Editing a nanobody against the molecular chaperone DnaK

Target, the molecular chaperone DnaK: MADSDRVRELLHAEDAATRRLIATLSSDIKDLSAAREGDNSDDEHDPEGSTLAFERSQADTLLRQSEERLIAIAEAEQRLERGTFGICTLCGNPIPEVRLEIRPYAPTCVACAS

Starting nanobody, numbered sequentially along the chain like the target: QVQLQESGGGLVQAGGSLRLSCAASGYTDSINAFGWYRQAPGKEREFVAAIDWNGRTKYADSVKGRFTISRDNAKNTVYLQMNSLKPEDTAVYYCAAVTVLRPSEQYWGQGTQVTVSS

In silico complex, binder last:
Amino acid sequence: MADSDRVRELLHAEDAATRRLIATLSSDIKDLSAAREGDNSDDEHDPEGSTLAFERSQADTLLRQSEERLIAIAEAEQRLERGTFGICTLCGNPIPEVRLEIRPYAPTCVACAS
Amino acid sequence: QVQLQESGGGLVQAGGSLRLSCAASGYTDSINAFGWYRQAPGKEREFVAAIDWNGRTKYADSVKGRFTISRDNAKNTVYLQMNSLKPEDTAVYYCAAVTVLRPSEQYWGQGTQVTVSS
């Protein structure tokens, strides 16, 4: 794996990008909730109300996943400080470089991530 | 055991384009991720680009906007489209892969030379 400075840069960039995404998703959920109030969308036969419910569900899922990513990033920073970065927390084997370039916050190898 | 074979390297003028390919064979499970790395003479190997099975990509800053990584899962092949090539891109380019069932191992190709003349 790259040196500690590169890993810190990767984690910092992921943190910044994730925080931007959270801000966007929070705004989208707020807008979808406002549209729902104006639409009076309790009617199950309203296809536009059903579409808005689906879009909100997707945004909620992405928001939750993004919040979990921030926690994973913070935990990865702790592993870097402790000298255990790049080691799977479940099986103890090295995590391959390619996986960490894509997901520097990953605590586990692919097999253990299930 | 996965075997990786790069192709598509060669000599090209600055500003030109090349497309690298890397075919994976000999595996018994899915390829989770592919990567491209490069090593110029006298330098450490450096990351170029990566792509996972969901299509998420990452690029080194030095190649963003010029290089595009893609994969064809049916052929177990990864590609690197290299546009607007510069002499600084001259290096041996290595394909790397990680499989789902052997997730602690990273497999490497033999490398293919890319030379960009000014």
């Amino acid at each position: 794996m790259a040196d500690s400075d590169r890993v810190r840069e990767l984690l910092h960039a992921e943190d910044a990008a994730t925080r931007r995404l959270i801000a966007t998703l929070s705004s989208d959920i707020k807008d979808l909730s406002a549209a729902r109030e104006g639409d009076n969308s309790d009617d199950e036969h309203d296809p536009e109300g059903s579409t808005l419910a689906f879009e909100r569900s997707q945004a909620d899922t992405l928001l939750r996943q993004s919040e979990e990513r921030l926690i994973a990033i913070a935990e990865a920073e702790q592993r870097l400080e402790r000298g255990t970065f790049g080691i799977c927390t479940l099986c103890g084997n090295p995590i391959p470089e390619v996986r960490l370039e894509i997901r520097p916050y990953a605590p586990t190898c692919v097999a253990c991530a299930s | 055991q996965v075997q990786l074979q790069e192709s598509g390297g060669g000599l090209v003028q600055a500003g030109g384009s090349l497309r690298l390919s890397c075919a994976a064979s000999g595996y018994t499970d899915s390829i989770n991720a592919f990567g491209w790395y490069r090593q110029a003479p006298g330098k450490e190997r450096e990351f170029v680009a990566a792509i996972d099975w969901n299509g998420r990509t990452k690029y080194a800053d030095s190649v963003k906007g010029r290089f595009t990584i893609s994969r064809d899962n049916a052929k177990n092949t990864v590609y690197l489209q290299m546009n607007s090539l510069k002499p600084e891109d001259t290096a041996v380019y290595y394909c790397a892969a990680v499989t789902v069932l052997r997730p602690s191992e990273q497999y490497w190709g033999q490398g293919t030379q890319v030379t960009v003349s000014s």

All structures and binding effects here are computed estimates that only experiments could confirm.

1. With D52→E in CDR2 and P103→S in CDR3, affinity for the target will probably increase greatly. The starting nanobody has no reliable modelled placement, but this variant does. Its E52 lies against target I102 and forms a salt bridge with target R103, while its S103 only grazes target N93 and A111. Glutamate is one methylene longer than aspartate, which may let the charge reach the arginine, though this variant cannot separate the edits. Both carry forward as the running best.

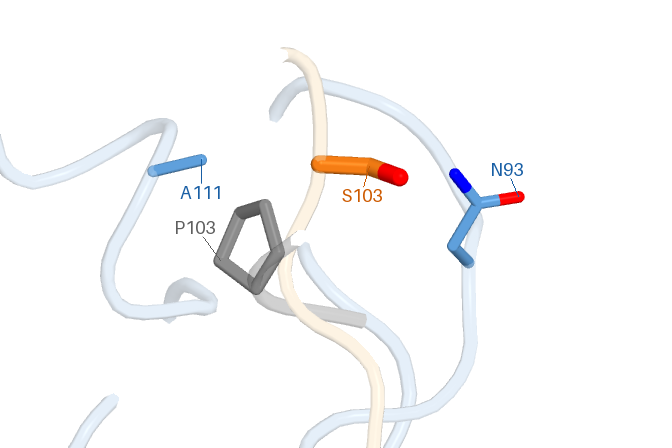
Close-up of P103→S, with the old side chain in gray, the new one in orange and target residues N93 and A111 in blue. Here and below, any dashes link polar atoms that lie close in one sampled model; the text goes by what most predictions agree on, which may be fewer bonds.

2. Binding is evaluated for A33→Y in CDR1 together with E52→V, and the pair is predicted to hurt it badly. The binder no longer settles into a credible position. Its A33 only brushes target V98, where a tyrosine ring may not fit, and valine at 52 cannot form the salt bridge with target R103. Either edit could be responsible, and neither is kept.

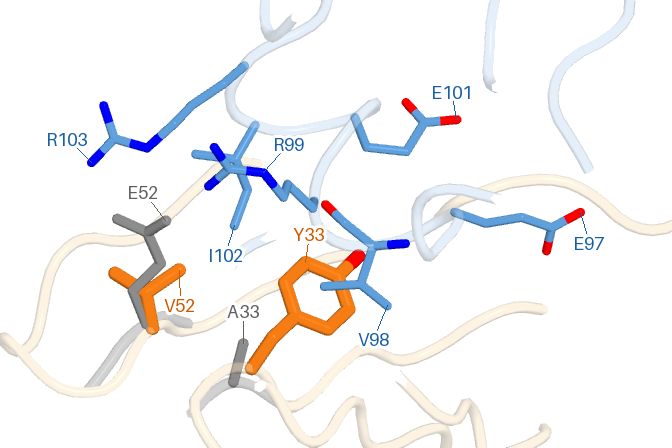
Close-up of E52→V and A33→Y with target E97, V98, R99, E101, I102 and R103.

3. The G35→M variant looks, in the prediction, like a much worse binder than the running best. G35, in CDR1, sits at the edge of contact with target V98, and with methionine there the complex cannot be placed reliably. A light contact need not mean spare room: glycine may suit this spot because it has no side chain. G35 stays.

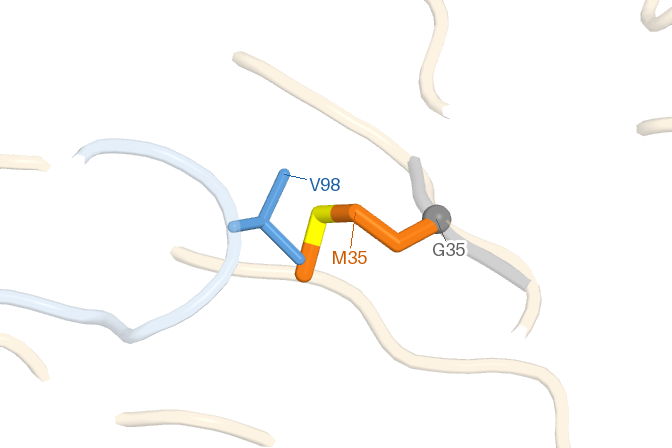
Close-up of G35→M with target V98.

4. With E52→V alone, affinity will probably fall sharply. Valine is hydrophobic and might seem a fair partner for target I102, but it is short, branched and unable to pair with target R103. The model again finds no dependable binding position. This edit is enough to reproduce the loss in variant 2, which leaves the effect of A33→Y unknown. E52 stays.

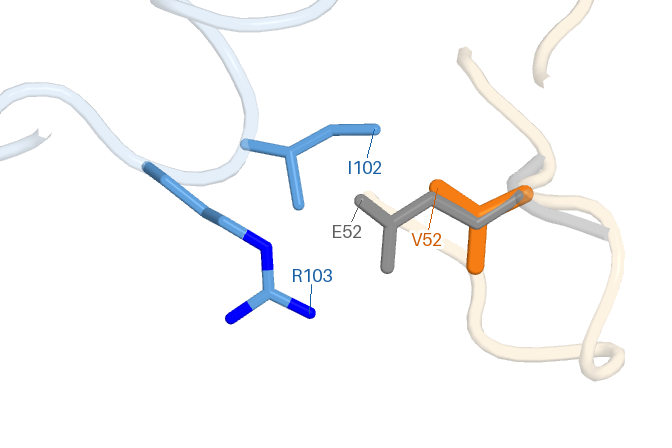
Close-up of E52→V with target I102 and R103.

5. Evaluating S103→P, which restores the starting residue, shows a predicted gain in binding. Where serine only skims target N93 and A111, proline rests against target C109 and A111. Its nonpolar ring probably suits that patch and may steady CDR3. The gain comes even though binder V98 loses contact with target V98, and binder V100 with target V110 and A111. This is the new running best, and since it differs from the start only by D52→E, that edit earns the credit for variant 1.

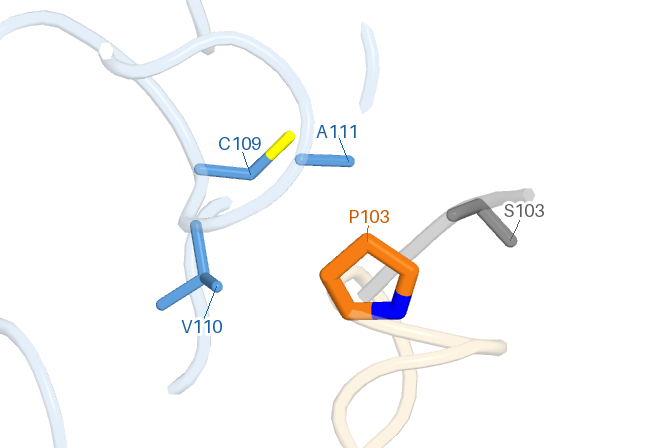
Close-up of S103→P with target C109, V110 and A111.

6. The E52→R variant is modelled as a far worse binder than the running best. The binder's glutamate lies along target I102 and R103 and pairs with the arginine's charge. The edit puts a longer, positive side chain there, and no convincing complex emerges, plausibly because attraction turns into repulsion. The edit is dropped.

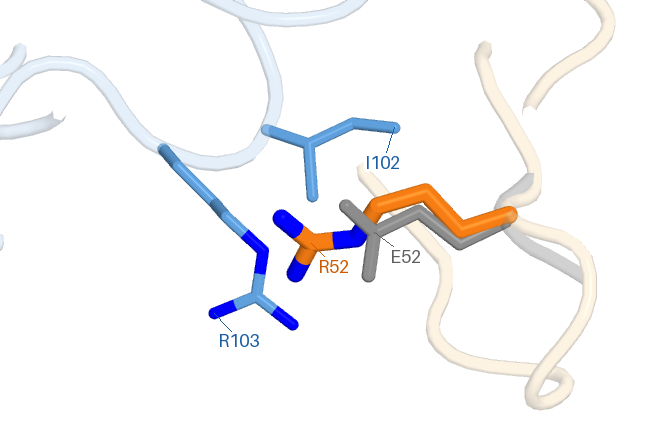
Close-up of E52→R with target I102 and R103.

7. If N32→F in CDR1 and Q106→F in CDR3 are made together, affinity is expected to drop steeply. Binder N32 leans on target V110. Binder Q106 sits against target P96 and V98 and hydrogen bonds to the backbone of target E97 and V98. Phenylalanine adds bulk at both sites and has no side-chain group to make such bonds. The variant has no trustworthy placement, but the blame cannot be divided, and both edits are discarded.

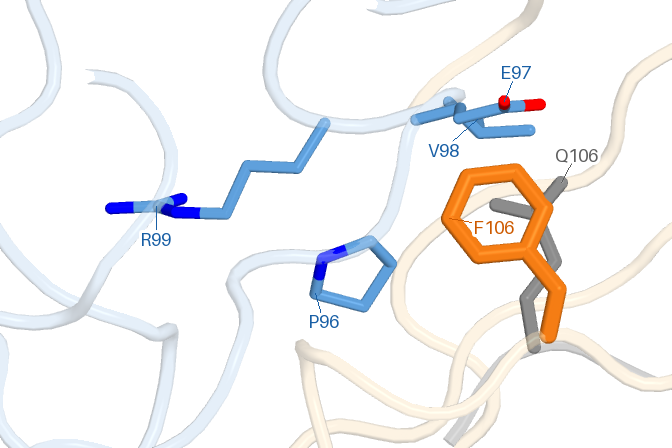
Close-up of Q106→F with target P96, E97, V98 and R99.

8. Binding is computed for K58→A in CDR2 with A96→K in CDR3, and it suffers greatly. Binder K58 hydrogen bonds to the backbone of target E101 and lies across target I102, both probably beyond the reach of alanine. Binder A96 is just within range of target V98, so lysine brings a long, charged chain toward a nonpolar residue. Either change could explain why the binder loses its defined position, and neither carries forward.

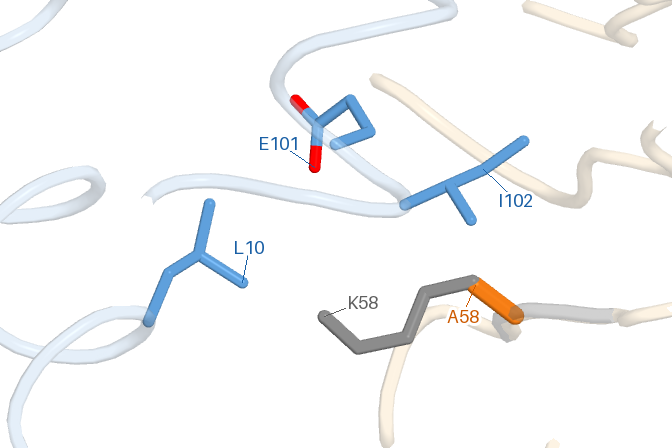
Close-up of K58→A with target L10, E101 and I102.

9. The P103→R variant looks like a worse binder than the running best in the model. Like serine, arginine makes only glancing contact with target N93 and A111, giving up proline's fit against target C109 and A111. Binder V98 and V100 regain the contacts they lost in variant 5, while binder R56 loses a hydrogen bond to target Y105. A small and a large polar residue both trail proline, which suggests that the ring itself matters. P103 stays.

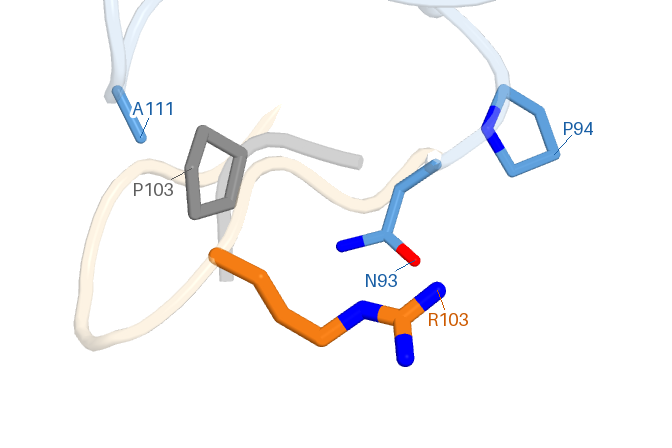
Close-up of P103→R with target N93, P94 and A111.

10. With G35→K, affinity will probably decrease a great deal. The glycine's faint contact with target V98 gives way to a complex the model cannot settle. Lysine is charged and methionine is not, yet they fare alike, so the likeliest shared problem is size. The running best keeps its glycine.

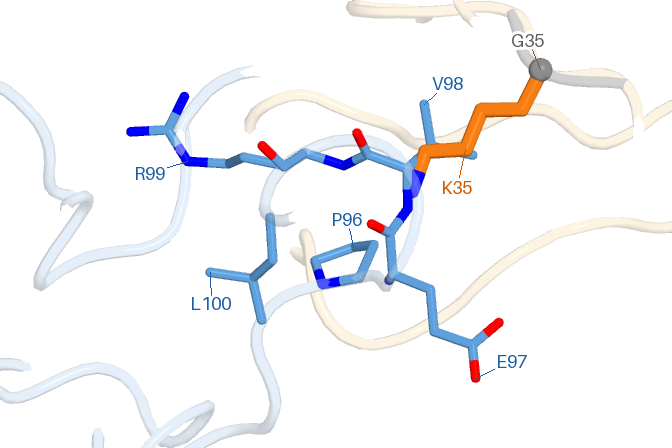
Close-up of G35→K with target P96, E97, V98, R99 and L100.

11. Binding is evaluated for A33→P, which is predicted to help. Alanine only brushes target V98 and I102, whereas proline nestles against target V98 and R99. Elsewhere, binder R56 gains a hydrogen bond to the backbone of target I102. The compact ring seems to fill space that alanine leaves open beside the target helix, and it may also stiffen CDR1. This variant becomes the running best.

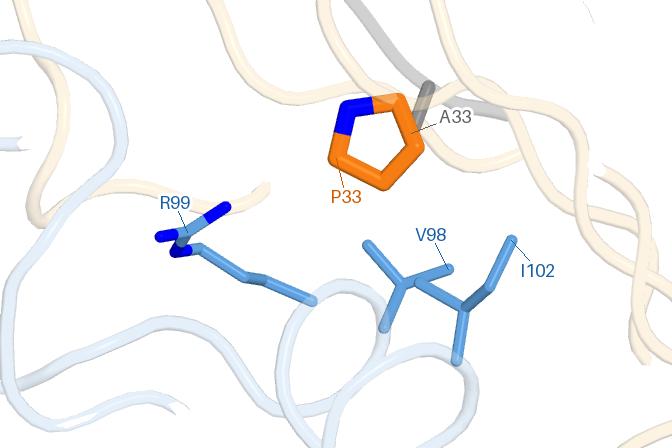
Close-up of A33→P with target V98, R99 and I102.

12. The I51→D variant, edited in CDR2, is predicted to bind worse than the running best. Both residues make only marginal contact with target I102, and binder E52 even gains a salt bridge with target R99, so the contacts do not explain the decline. This isoleucine usually points into a nanobody's core, where a charge could unsettle the loop. I51 stays.

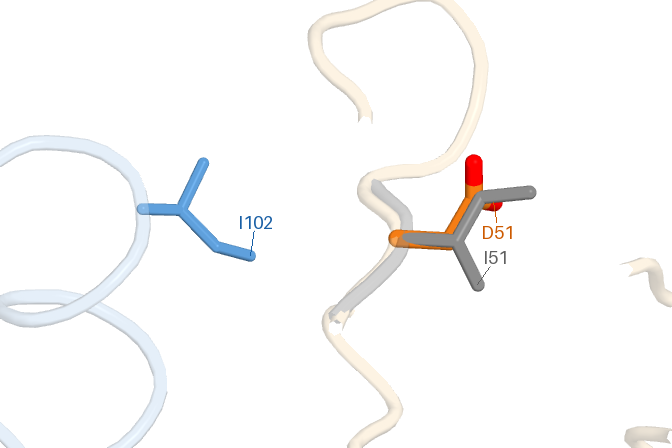
Close-up of I51→D with target I102.

13. With R56→S in CDR2, affinity will probably stay about where it is. The binder's arginine forms a salt bridge with target E14, hydrogen bonds to target Y105 and the backbone of target I102, and lies against target R103. Serine retains only a light touch on target I102. However, the arginine also sits near the positive charges of target R69 and R103, so relief from repulsion may offset the lost bonds. The running best is unchanged.

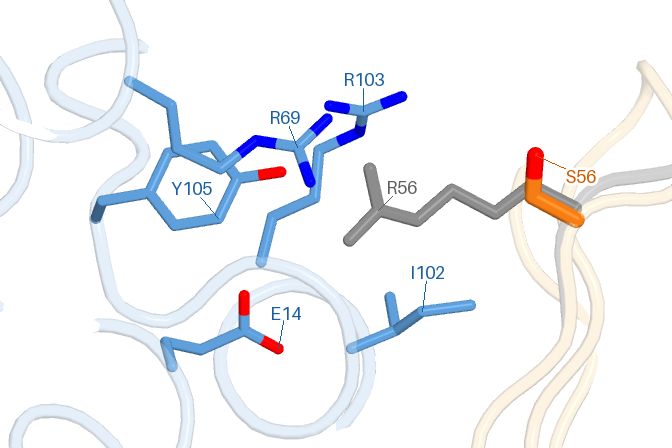
Close-up of R56→S with target E14, R69, I102, R103 and Y105.

14. Evaluating E52→Q shows a large predicted loss of binding. Glutamine has nearly the shape of glutamate and could in principle lie along target I102 and R103, but it cannot form the salt bridge, and no reliable complex is found. Taken with aspartate, valine and arginine, this suggests that binder position 52 needs both a negative charge and enough length to deliver it. E52 stays.

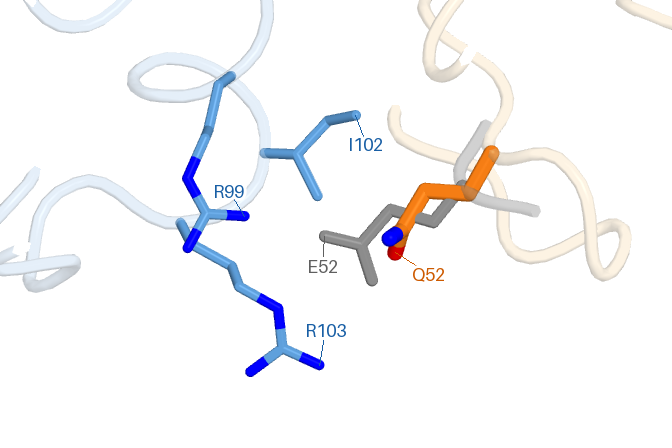
Close-up of E52→Q with target R99, I102 and R103.

15. The variant with N32→Q and F34→Y, both in CDR1, is modelled as a worse binder than the running best. Asparagine sits snugly against target V110, while the longer glutamine only grazes it. Binder position 34 stays at the fringe of target V98 with either ring. The looser contact at 32 may be the cause, but the added hydroxyl at 34 could also disturb the fold. Neither edit is kept.

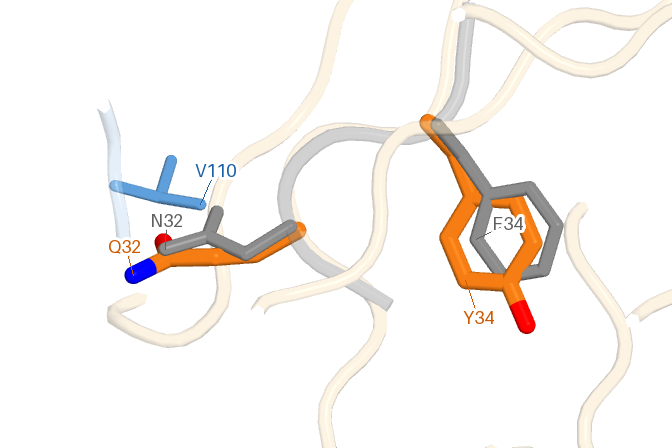
Close-up of N32→Q and F34→Y with target V110.

16. With I51→F, affinity is expected to decrease sharply. Binder position 51 still makes only slight contact with target I102, but binder P33 now presses on that residue and binder N32 comes away from target V110. The larger ring may shift the neighboring loops, although these changes hardly explain so large a loss. With aspartate also disfavored, isoleucine appears to serve as internal support, and it stays.

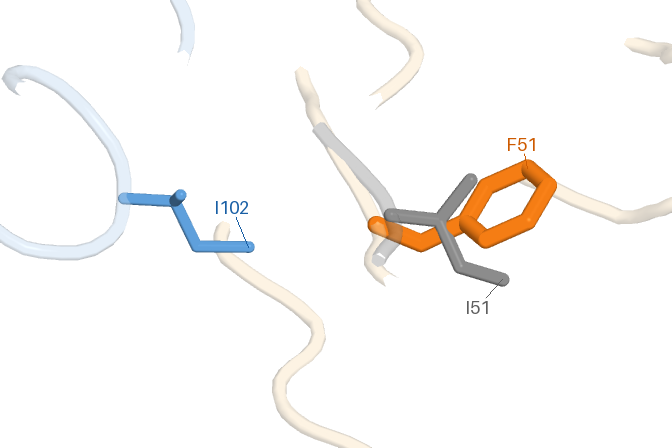
Close-up of I51→F with target I102.

The best design overall is variant 11, which carries A33→P and D52→E and is predicted to bind far better than the start: QVQLQESGGGLVQAGGSLRLSCAASGYTDSINPFGWYRQAPGKEREFVAAIEWNGRTKYADSVKGRFTISRDNAKNTVYLQMNSLKPEDTAVYYCAAVTVLRPSEQYWGQGTQVTVSS

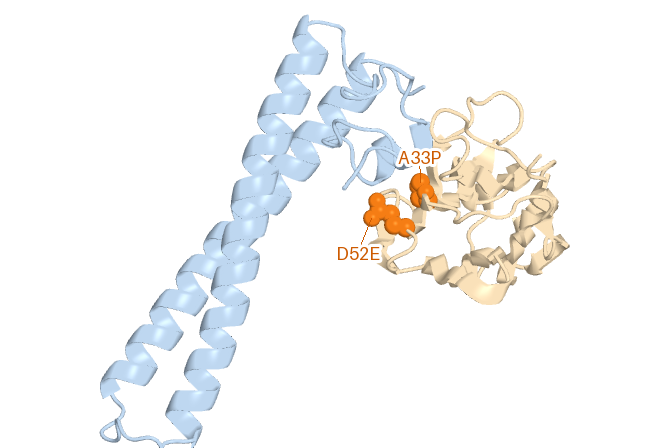
The whole final complex, with the target in pale blue, the binder in pale orange and the side chains that differ from the start as orange spheres.

The predictions favor a binder that covers the target's E97 to R103 stretch and the nearby loop at C109 to A111. The clearest requirement is glutamate at binder position 52, opposite target R103. Compact prolines are favored at 33, against target V98 and R99, and at 103, against target C109 and A111. Binder N32, K58 and Q106 contribute close contacts or backbone hydrogen bonds and seem worth keeping, though each is edited only as part of a pair. Framework Y37 and F47 and the loop residues A50, V98, V100 and S104 complete the binder's modelled surface but are untested. Binder R56, for all its contacts, can become serine with little predicted change.

The predictions argue against shortening, neutralizing or reversing the charged side chain at binder position 52, placing a long side chain at G35, swapping P103 for a polar residue, or replacing I51 with a charged or aromatic one.